Substitutions in a nanobody designed against an Actinomycetes helix-turn-helix regulator

An arginine on a helix near the target's C-terminus is the most distinctive residue of the site, since it hydrogen bonds to the backbone of two consecutive binder residues. The target is a helix-turn-helix transcriptional regulator from Actinomycetes, possibly one domain of it, and the binder is a 124-residue nanobody. Nothing here was made or assayed, and all structures and outcomes are computed.

Target sequence: MTLMDTMTRPTLTRRERVVLARLDEEVTLEEIARELYVTRNTVKSQVRSVYRKLGISSRAEAVRAAKGLDLR

Starting nanobody: QVQLQESGGGLVQAGGSLRLSCAASEHLAFVNNLGWFRQAPGKEREFVAAIRLRDDSTYYADSVKGRFTISRDNAKRTQYLQMSSLKPEDTAVYYCAASLKEEITTDPEYWLYWGQGTQVTVSS

Co-folded model of the target and the binder:
């Protein structure tokens, strides 16, 4: 199958990538939520999902991940 | 949480050899590059070597080229740094790392996963 590698690997969703791109060590979840027109709880859920998928636990790691994925 | 763990560091005489190992605690789903950095006291963390997972192409800092060899064993989730012809200037804490970037970079800010480090001391 020509897409086997892409179909079997975990990926970040579009919303997860958008939230990850906005994370830095200073921004609040409320600020991101306002910018994206969603609730703070929605942003929190997306951050939790990104952290789980990438196996990270800090804003510094999120910044490095965003840089590595060319989202910033 | 992904964890990288180095082993194999220690004290060695100049001209000697060491092999460092780095094991990942789980599958590195988004990783495209594996590598090694080092940091001597009072200096910035500097790039040593990297291997790109897509094609196994390797990259080395000029200071170690010809003396160090990076390799990996994907089935064991392990990368290796074979160090030969060691010099006192190679004394440092060595960190393994993994990057999501498609291409190799020597800038530590683009490397997501890091080990805790292993000390290599090369005596005269």
């Amino acid at each position: 199958m020509t897409l086997m590698d892409t179909m079997t690997r975990p990926t970040l969703t579009r919303r997860e990538r958008v939230v990850l791109a906005r994370l830095d060590e200073e921004v609040t979840l409320e600020e991101i939520a306002r910018e994206l027109y969603v609730t703070r709880n929605t942003v929190k859920s997306q951050v939790r999902s990104v952290y789980r998928k990438l196996g990270i636990s800090s804003r510094a790691e999120a910044v490095r991940a965003a840089k590595g994925l060319d989202l910033r | 949480q992904v964890q990288l763990q180095e082993s194999g560091g220690g004290l060695v005489q100049a001209g000697g050899s060491l092999r460092l190992s780095c094991a990942a605690s789980e599958h590195l789903a988004f990783v495209n590059n594996l590598g090694w950095f080092r940091q001597a006291p009072g200096k910035e963390r500097e790039f040593v070597a990297a291997i790109r997972l897509r094609d196994d192409s390797t990259y080395y800092a000029d200071s170690v080229k010809g003396r160090f060899t990076i390799s990996r064993d994907n089935a064991k989730r392990t990368q290796y740094l074979q160090m030969s012809s060691l010099k006192p200037e190679d004394t440092a804490v060595y960190y393994c790392a993994a990057s999501l970037k498609e291409e190799i970079t020597t800038d530590p800010e683009y490397w997501l996963y890091w080990g805790q480090g292993t000390q290599v001391t090369v005596s005269s």

Numbering is sequential along each chain and follows no antibody scheme. The arginine is target R64. The binder's CDR3 lies along target R64 to D70, while its CDR1 meets the target loop from R9 to L12, along with K53 and L54. Each round alters the template, meaning the best design so far, and is compared with it. All substitutions are in the binder.

Round 1. A29→W + E109→S. In CDR1, A29 touches target P10 and makes a backbone hydrogen bond to target R9, while E109 in CDR3 forms a salt bridge with target K67. The pair is predicted to bind better and enters the template. W29 keeps the hydrogen bond and spreads over target T8, R9 and P10, and S109 hydrogen bonds to target K67. The broad indole plausibly covers more of the loop than a methyl group can, although this round does not separate the two substitutions.

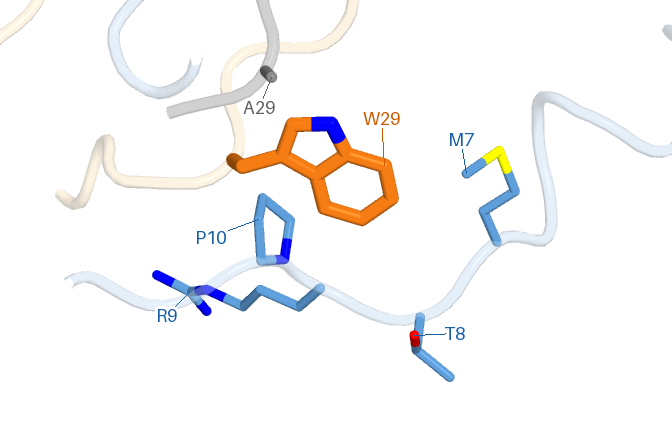
A29→W beside target M7, T8, R9 and P10, with the old side chain in gray, the new one in orange and target residues in blue. Only one of the repeated predictions is pictured each time, with dashes for its possible hydrogen bonds; the text follows the consensus of the predictions, so the two can differ.

Round 2. L112→I. This CDR3 leucine rests against target I56, E61, R64 and A65, and its backbone hydrogen bonds to R64. The variant scores far below the template. I112 still reaches target I56, R64 and A65, but the E61 contact and the hydrogen bond are gone. Isoleucine branches next to the backbone, which may be awkward in the loop as it stands.

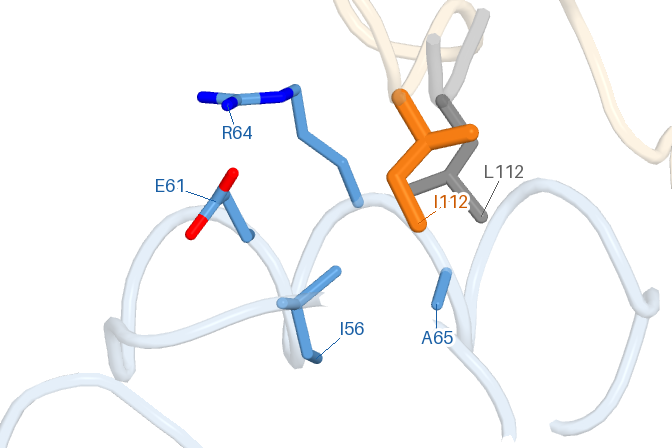
L112→I with target I56, E61, R64 and A65.

Round 3. W29→F + L100→Y. W29 covers target T8 to P10, and L100 in CDR3 sits on target A65, G68 and L69. The calculation strongly disfavors the combination and yields no reliable binding pose. Tyrosine may be too bulky to lie so close to the helix, or the smaller ring at 29 may cover its loop less well. Neither can be blamed separately.

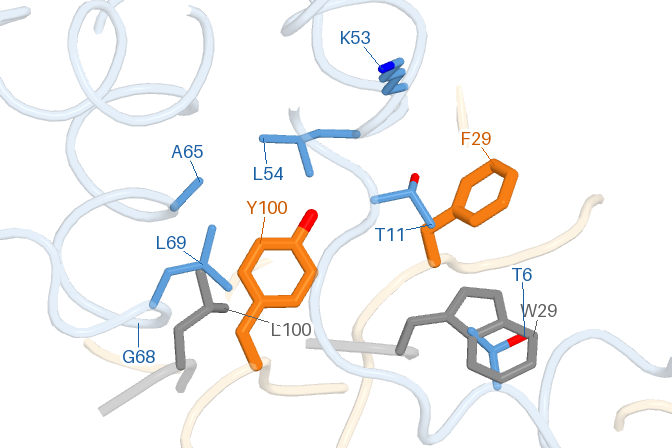
W29→F + L100→Y with target T6, T11, K53, L54, A65, G68 and L69.

Round 4. K101→R + S109→G. K101 in CDR3 lies on target G68, shares a backbone-to-backbone hydrogen bond with it and forms a salt bridge with target D70. S109 hydrogen bonds to target K67. The result is a poorer predicted binder. R101 keeps both G68 interactions and bonds to the backbone of target K67, but it loses the salt bridge despite its positive charge. G109 only grazes target R64 and K67. Either lost polar interaction could account for the decline.

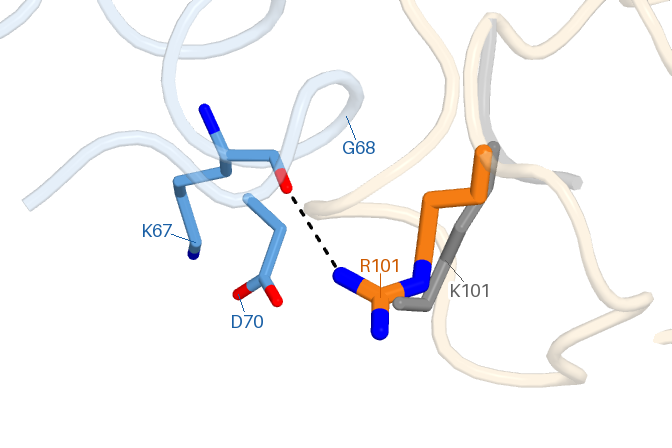
K101→R with target K67, G68 and D70.

Round 5. L100→P + L112→I. The first leucine contacts target A65, G68 and L69, and the second contacts target I56, E61, R64 and A65. This design scores above the template and replaces it. P100 rests on target G68 and L69, while I112 touches A65 and makes the backbone hydrogen bond to R64 that it lacked in round 2. Binder S109 gains packing against target K67, and binder F30 loses touch with target T11 and K53.

The two substituted positions contact less of the target than before, so coverage does not explain the gain. Both leucines bordered target A65, and a compact, rigid proline may leave room for isoleucine or hold CDR3 in a suitable shape.

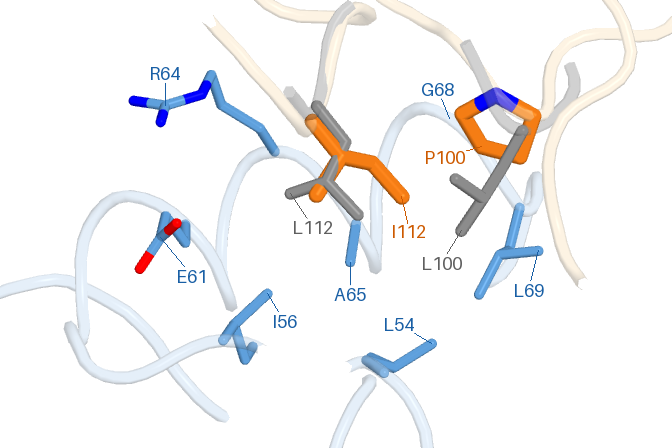
L100→P + L112→I with target L54, I56, E61, R64, A65, G68 and L69.

Round 6. F30→E + Y113→F. F30 in CDR1 sits among target P10, L12 and L54. Y113 touches target I56 and hydrogen bonds to the backbone of target L54. Predicted binding is much worse, and the complex cannot be modelled with confidence. Glutamate would bring a charge into a nonpolar patch, and phenylalanine has no hydroxyl to offer the target backbone. One or both may be responsible.

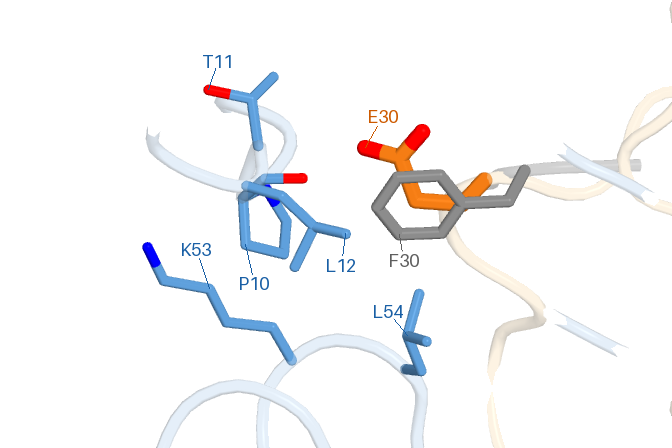
F30→E with target P10, T11, L12, K53 and L54.

Round 7. W111→Y. This CDR3 tryptophan meets the target only through a backbone hydrogen bond to R64. The variant scores level with the template, which is retained. Y111 makes the same bond, so the choice between these two rings probably matters little to the target.

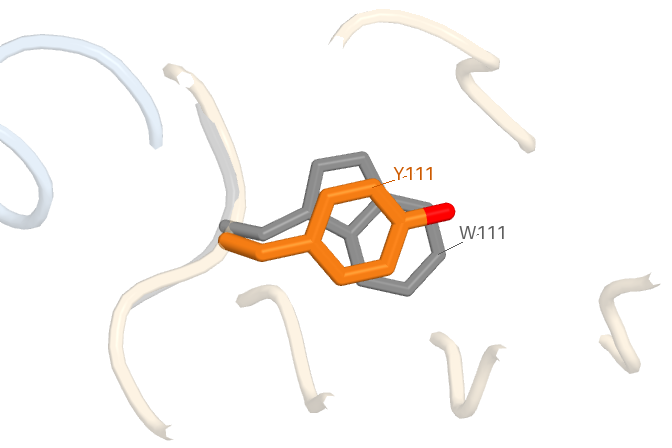
W111→Y, with no target residue near enough to be drawn.

Round 8. I112→D. The isoleucine touches target A65 and bonds to target R64 through its backbone. Aspartate is heavily disfavored by the calculation, and no dependable pose emerges. Although target R64 is positive, the side chain at 112 faces A65, with I56 and E61 nearby. A carboxylate there would probably be costly to bury and may be repelled by the glutamate.

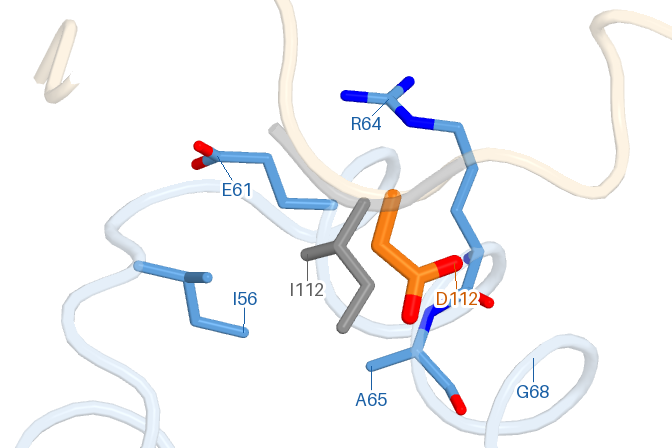
I112→D laid onto the template's pose, with target I56, E61, R64, A65 and G68.

Round 9. N33→S. This CDR1 asparagine has no lasting contact with the target. The serine variant is a better predicted binder and becomes the template. S33 has no lasting contact either, so the interface does not explain the gain. An indirect effect on loop shape is possible.

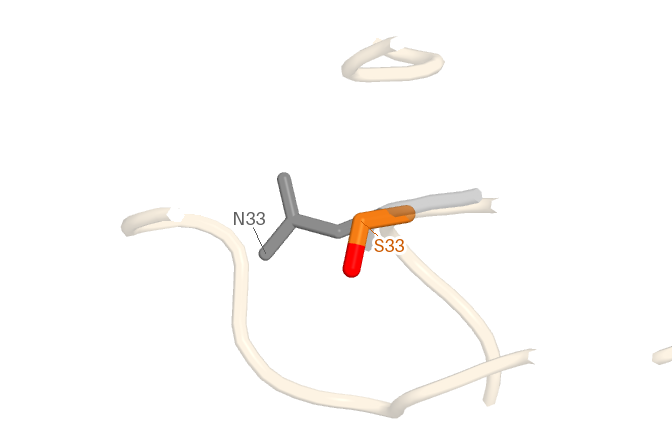
N33→S, with no target residue within drawing range.

Round 10. F30→G + D107→I. F30 contacts target P10, L12 and L54, whereas D107 in CDR3 makes no consistent contact. The design is predicted to bind far worse and has no trustworthy pose. Glycine would leave the nonpolar patch uncovered and loosen CDR1. That reading agrees with round 6, but both rounds include a second substitution, and I107 could disturb CDR3.

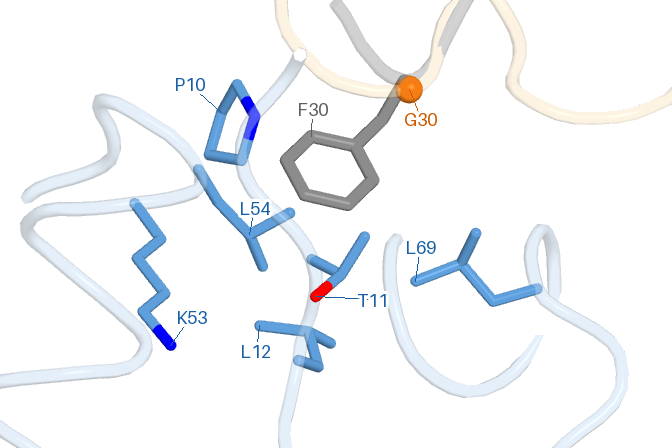
F30→G laid onto the template's pose, with target P10, T11, L12, K53, L54 and L69.

Round 11. P100→I. The proline lies against target G68 and L69. With isoleucine in its place, the design scores far below the template. I100 keeps those contacts and adds target A65. Binder I112 now packs against target R64, while binder S109 stops packing against target K67. As in round 2, a larger aliphatic residue at 100 pairs poorly with I112, which suggests that proline's compactness or backbone restraint matters more than added contact.

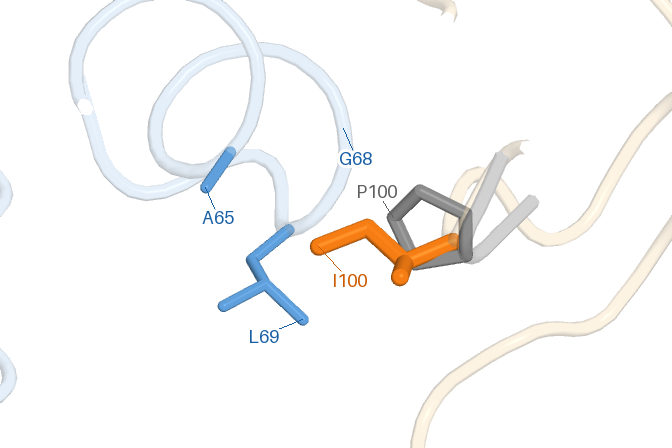
P100→I with target A65, G68 and L69.

Round 12. W29→A. The tryptophan lies over target R9 and P10, with a backbone hydrogen bond to R9. The calculation disfavors the return to alanine. A29 touches only target P10, and binder V2 in the framework loses its packing on target G55. This single substitution shows that tryptophan contributes to predicted binding, probably by covering the arginine's stem and the proline ring together.

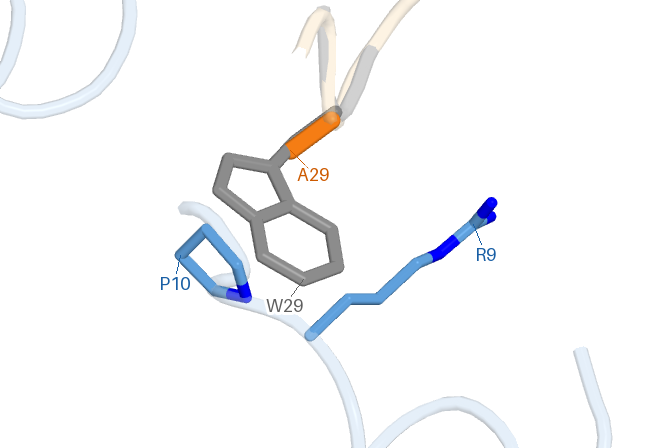
W29→A with target R9 and P10.

Round 13. S109→E + I112→L. S109 touches and hydrogen bonds to target K67, while I112 contacts target A65 and bonds to R64. Predicted binding is essentially unchanged, and the template stands. E109 restores the salt bridge with target K67. L112 keeps the backbone bond and lies against target E61, R64 and A65, and binder F30 regains target K53. Both starting residues appear to be workable alternatives in this template.

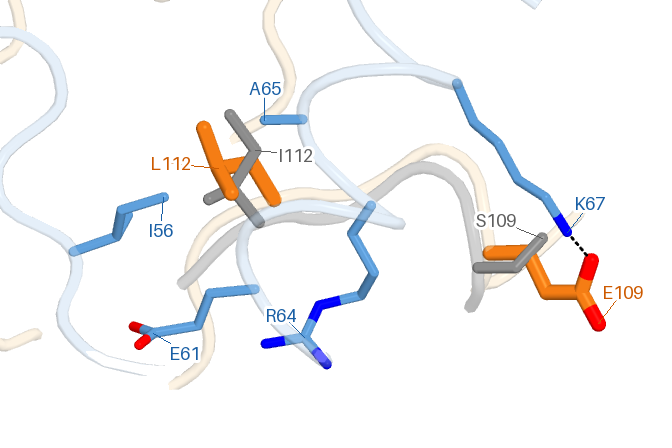
S109→E + I112→L with target I56, E61, R64, A65 and K67.

Round 14. Y113→R. This tyrosine at the end of CDR3 hydrogen bonds to the backbone of target L54. The arginine variant is a much poorer predicted binder, with no well-defined pose. Arginine can donate hydrogen bonds, but a flexible, charged chain probably cannot reproduce the placement of a hydroxyl held on a rigid ring.

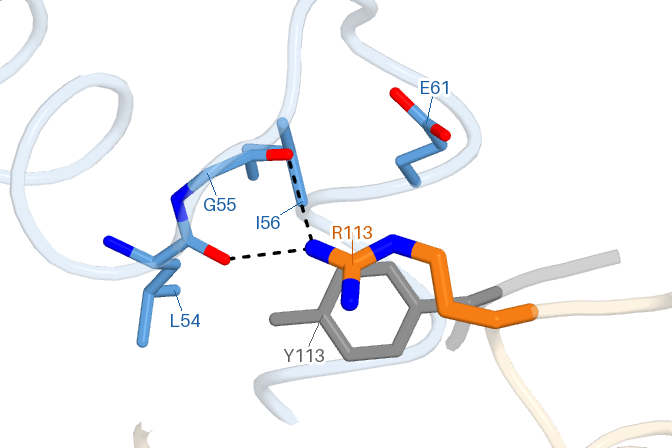
Y113→R with target L54, G55, I56 and E61.

Round 15. K101→F. The lysine rests on target G68 and pairs with target D70. Phenylalanine is strongly disfavored by the calculation, and the binder's placement becomes uncertain. The ring cannot form the salt bridge and may crowd the end of the helix. Arginine also lost this bridge in round 4, which points to lysine's reach and charge as a good match for the aspartate.

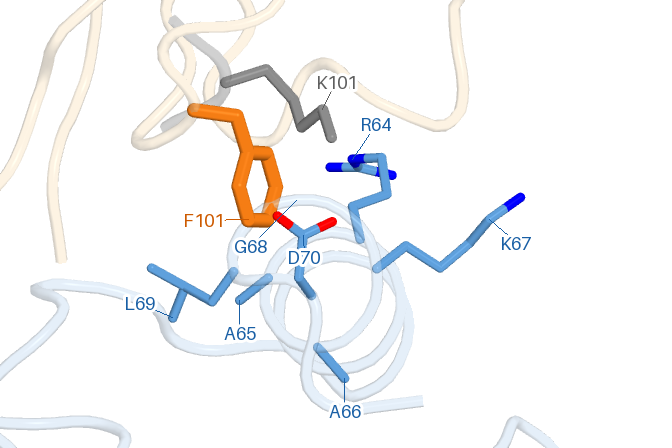
K101→F laid onto the template's pose, with target R64 through D70.

Round 16. I112→L. The isoleucine contacts target A65 and makes its backbone bond to target R64. Leucine scores about the same, leaving the template in place. L112 keeps both interactions and adds packing on target E61 and R64. Binder F30 regains target K53, and binder K101 recovers its backbone bond with target G68, without a predicted benefit. Since either isomer serves alongside P100, the proline is the likelier source of the gain in round 5.

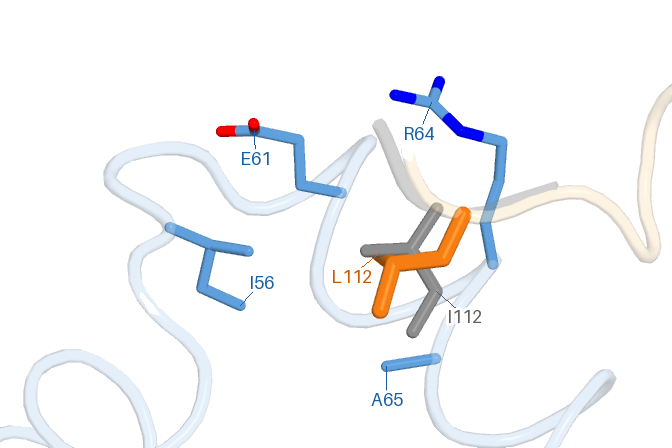
I112→L with target I56, E61, R64 and A65.

Round 17. Y110→F + I112→L. Y110 in CDR3 leans on target K67, and I112 engages target R64 and A65. The calculation has no clear preference, so neither substitution is carried forward. F110 still leans on target K67, and L112 touches target E61 and A65 while bonding to R64. Binder F30 and K101 regain the same contacts as in round 16. The ring at 110 seems sufficient without its hydroxyl.

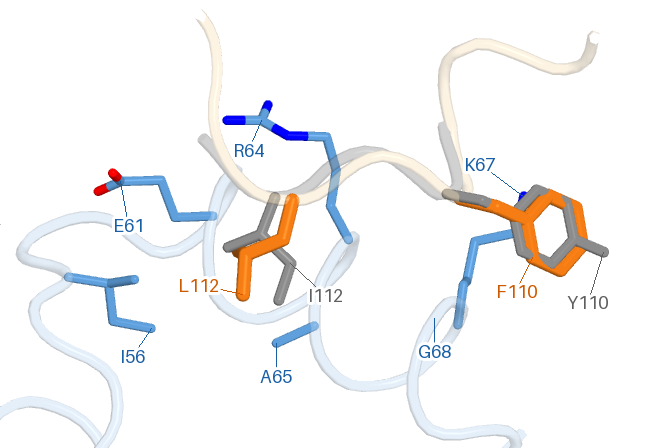
Y110→F + I112→L with target I56, E61, R64, A65, K67 and G68.

Round 18. S109→D. The serine lies against target K67 and hydrogen bonds to it. The variant is predicted to bind about as well as the template and is not adopted. D109 touches target K67 and forms a salt bridge with it, and binder W29 picks up target T8. Together with round 13, this suggests that the lysine accepts a neutral or an acidic partner about equally.

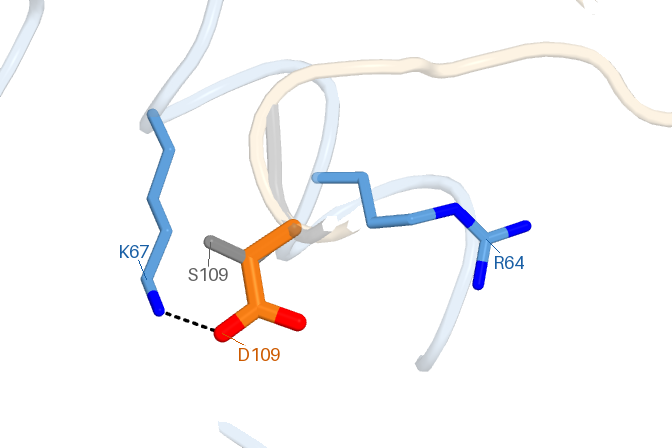
S109→D with target R64 and K67.

The best design overall is the template from round 9, which carries A29→W + N33→S + L100→P + E109→S + L112→I. It is predicted to bind far better than the starting nanobody, and its interface is modelled with confidence.

Final nanobody: QVQLQESGGGLVQAGGSLRLSCAASEHLWFVNSLGWFRQAPGKEREFVAAIRLRDDSTYYADSVKGRFTISRDNAKRTQYLQMSSLKPEDTAVYYCAASPKEEITTDPSYWIYWGQGTQVTVSS

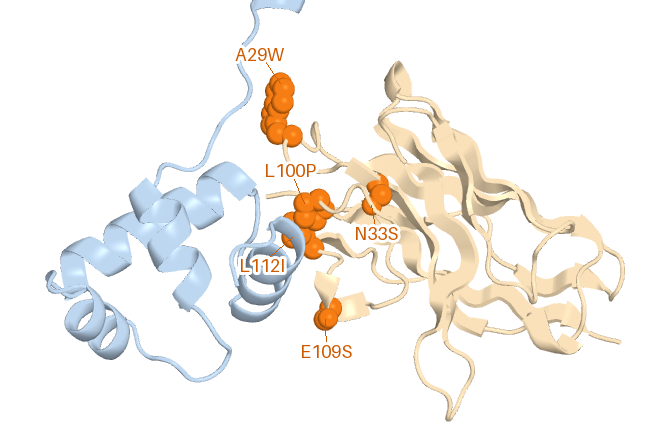
The final complex, with the target in pale blue, the binder in pale orange and the side chains that differ from the start as orange spheres.

In CDR1, the predictions favor tryptophan at 29 over target R9 and P10. They also support keeping F30 against target P10, L12 and L54, although it was only replaced alongside other substitutions. Serine at 33 is preferred to asparagine without a steady contact of its own. The framework adds hydrogen bonds from binder Q1 to target S57 and from binder V2 to target G55, neither of which was probed.

In CDR3, the predictions favor proline at 100 against target G68 and L69, lysine at 101 for target D70, and tyrosine at 113 for the backbone of target L54. Position 112 needs a nonpolar side chain on target A65, with leucine and isoleucine comparable when proline is at 100. The backbones of 111 and 112 should stay bonded to target R64. There is more latitude at 109 (serine, glutamate or aspartate toward target K67), 110 (tyrosine or phenylalanine) and 111 (tryptophan or tyrosine). The predictions argue against alanine at 29, phenylalanine at 101, aspartate at 112, arginine at 113, and I112 combined with leucine or isoleucine at 100.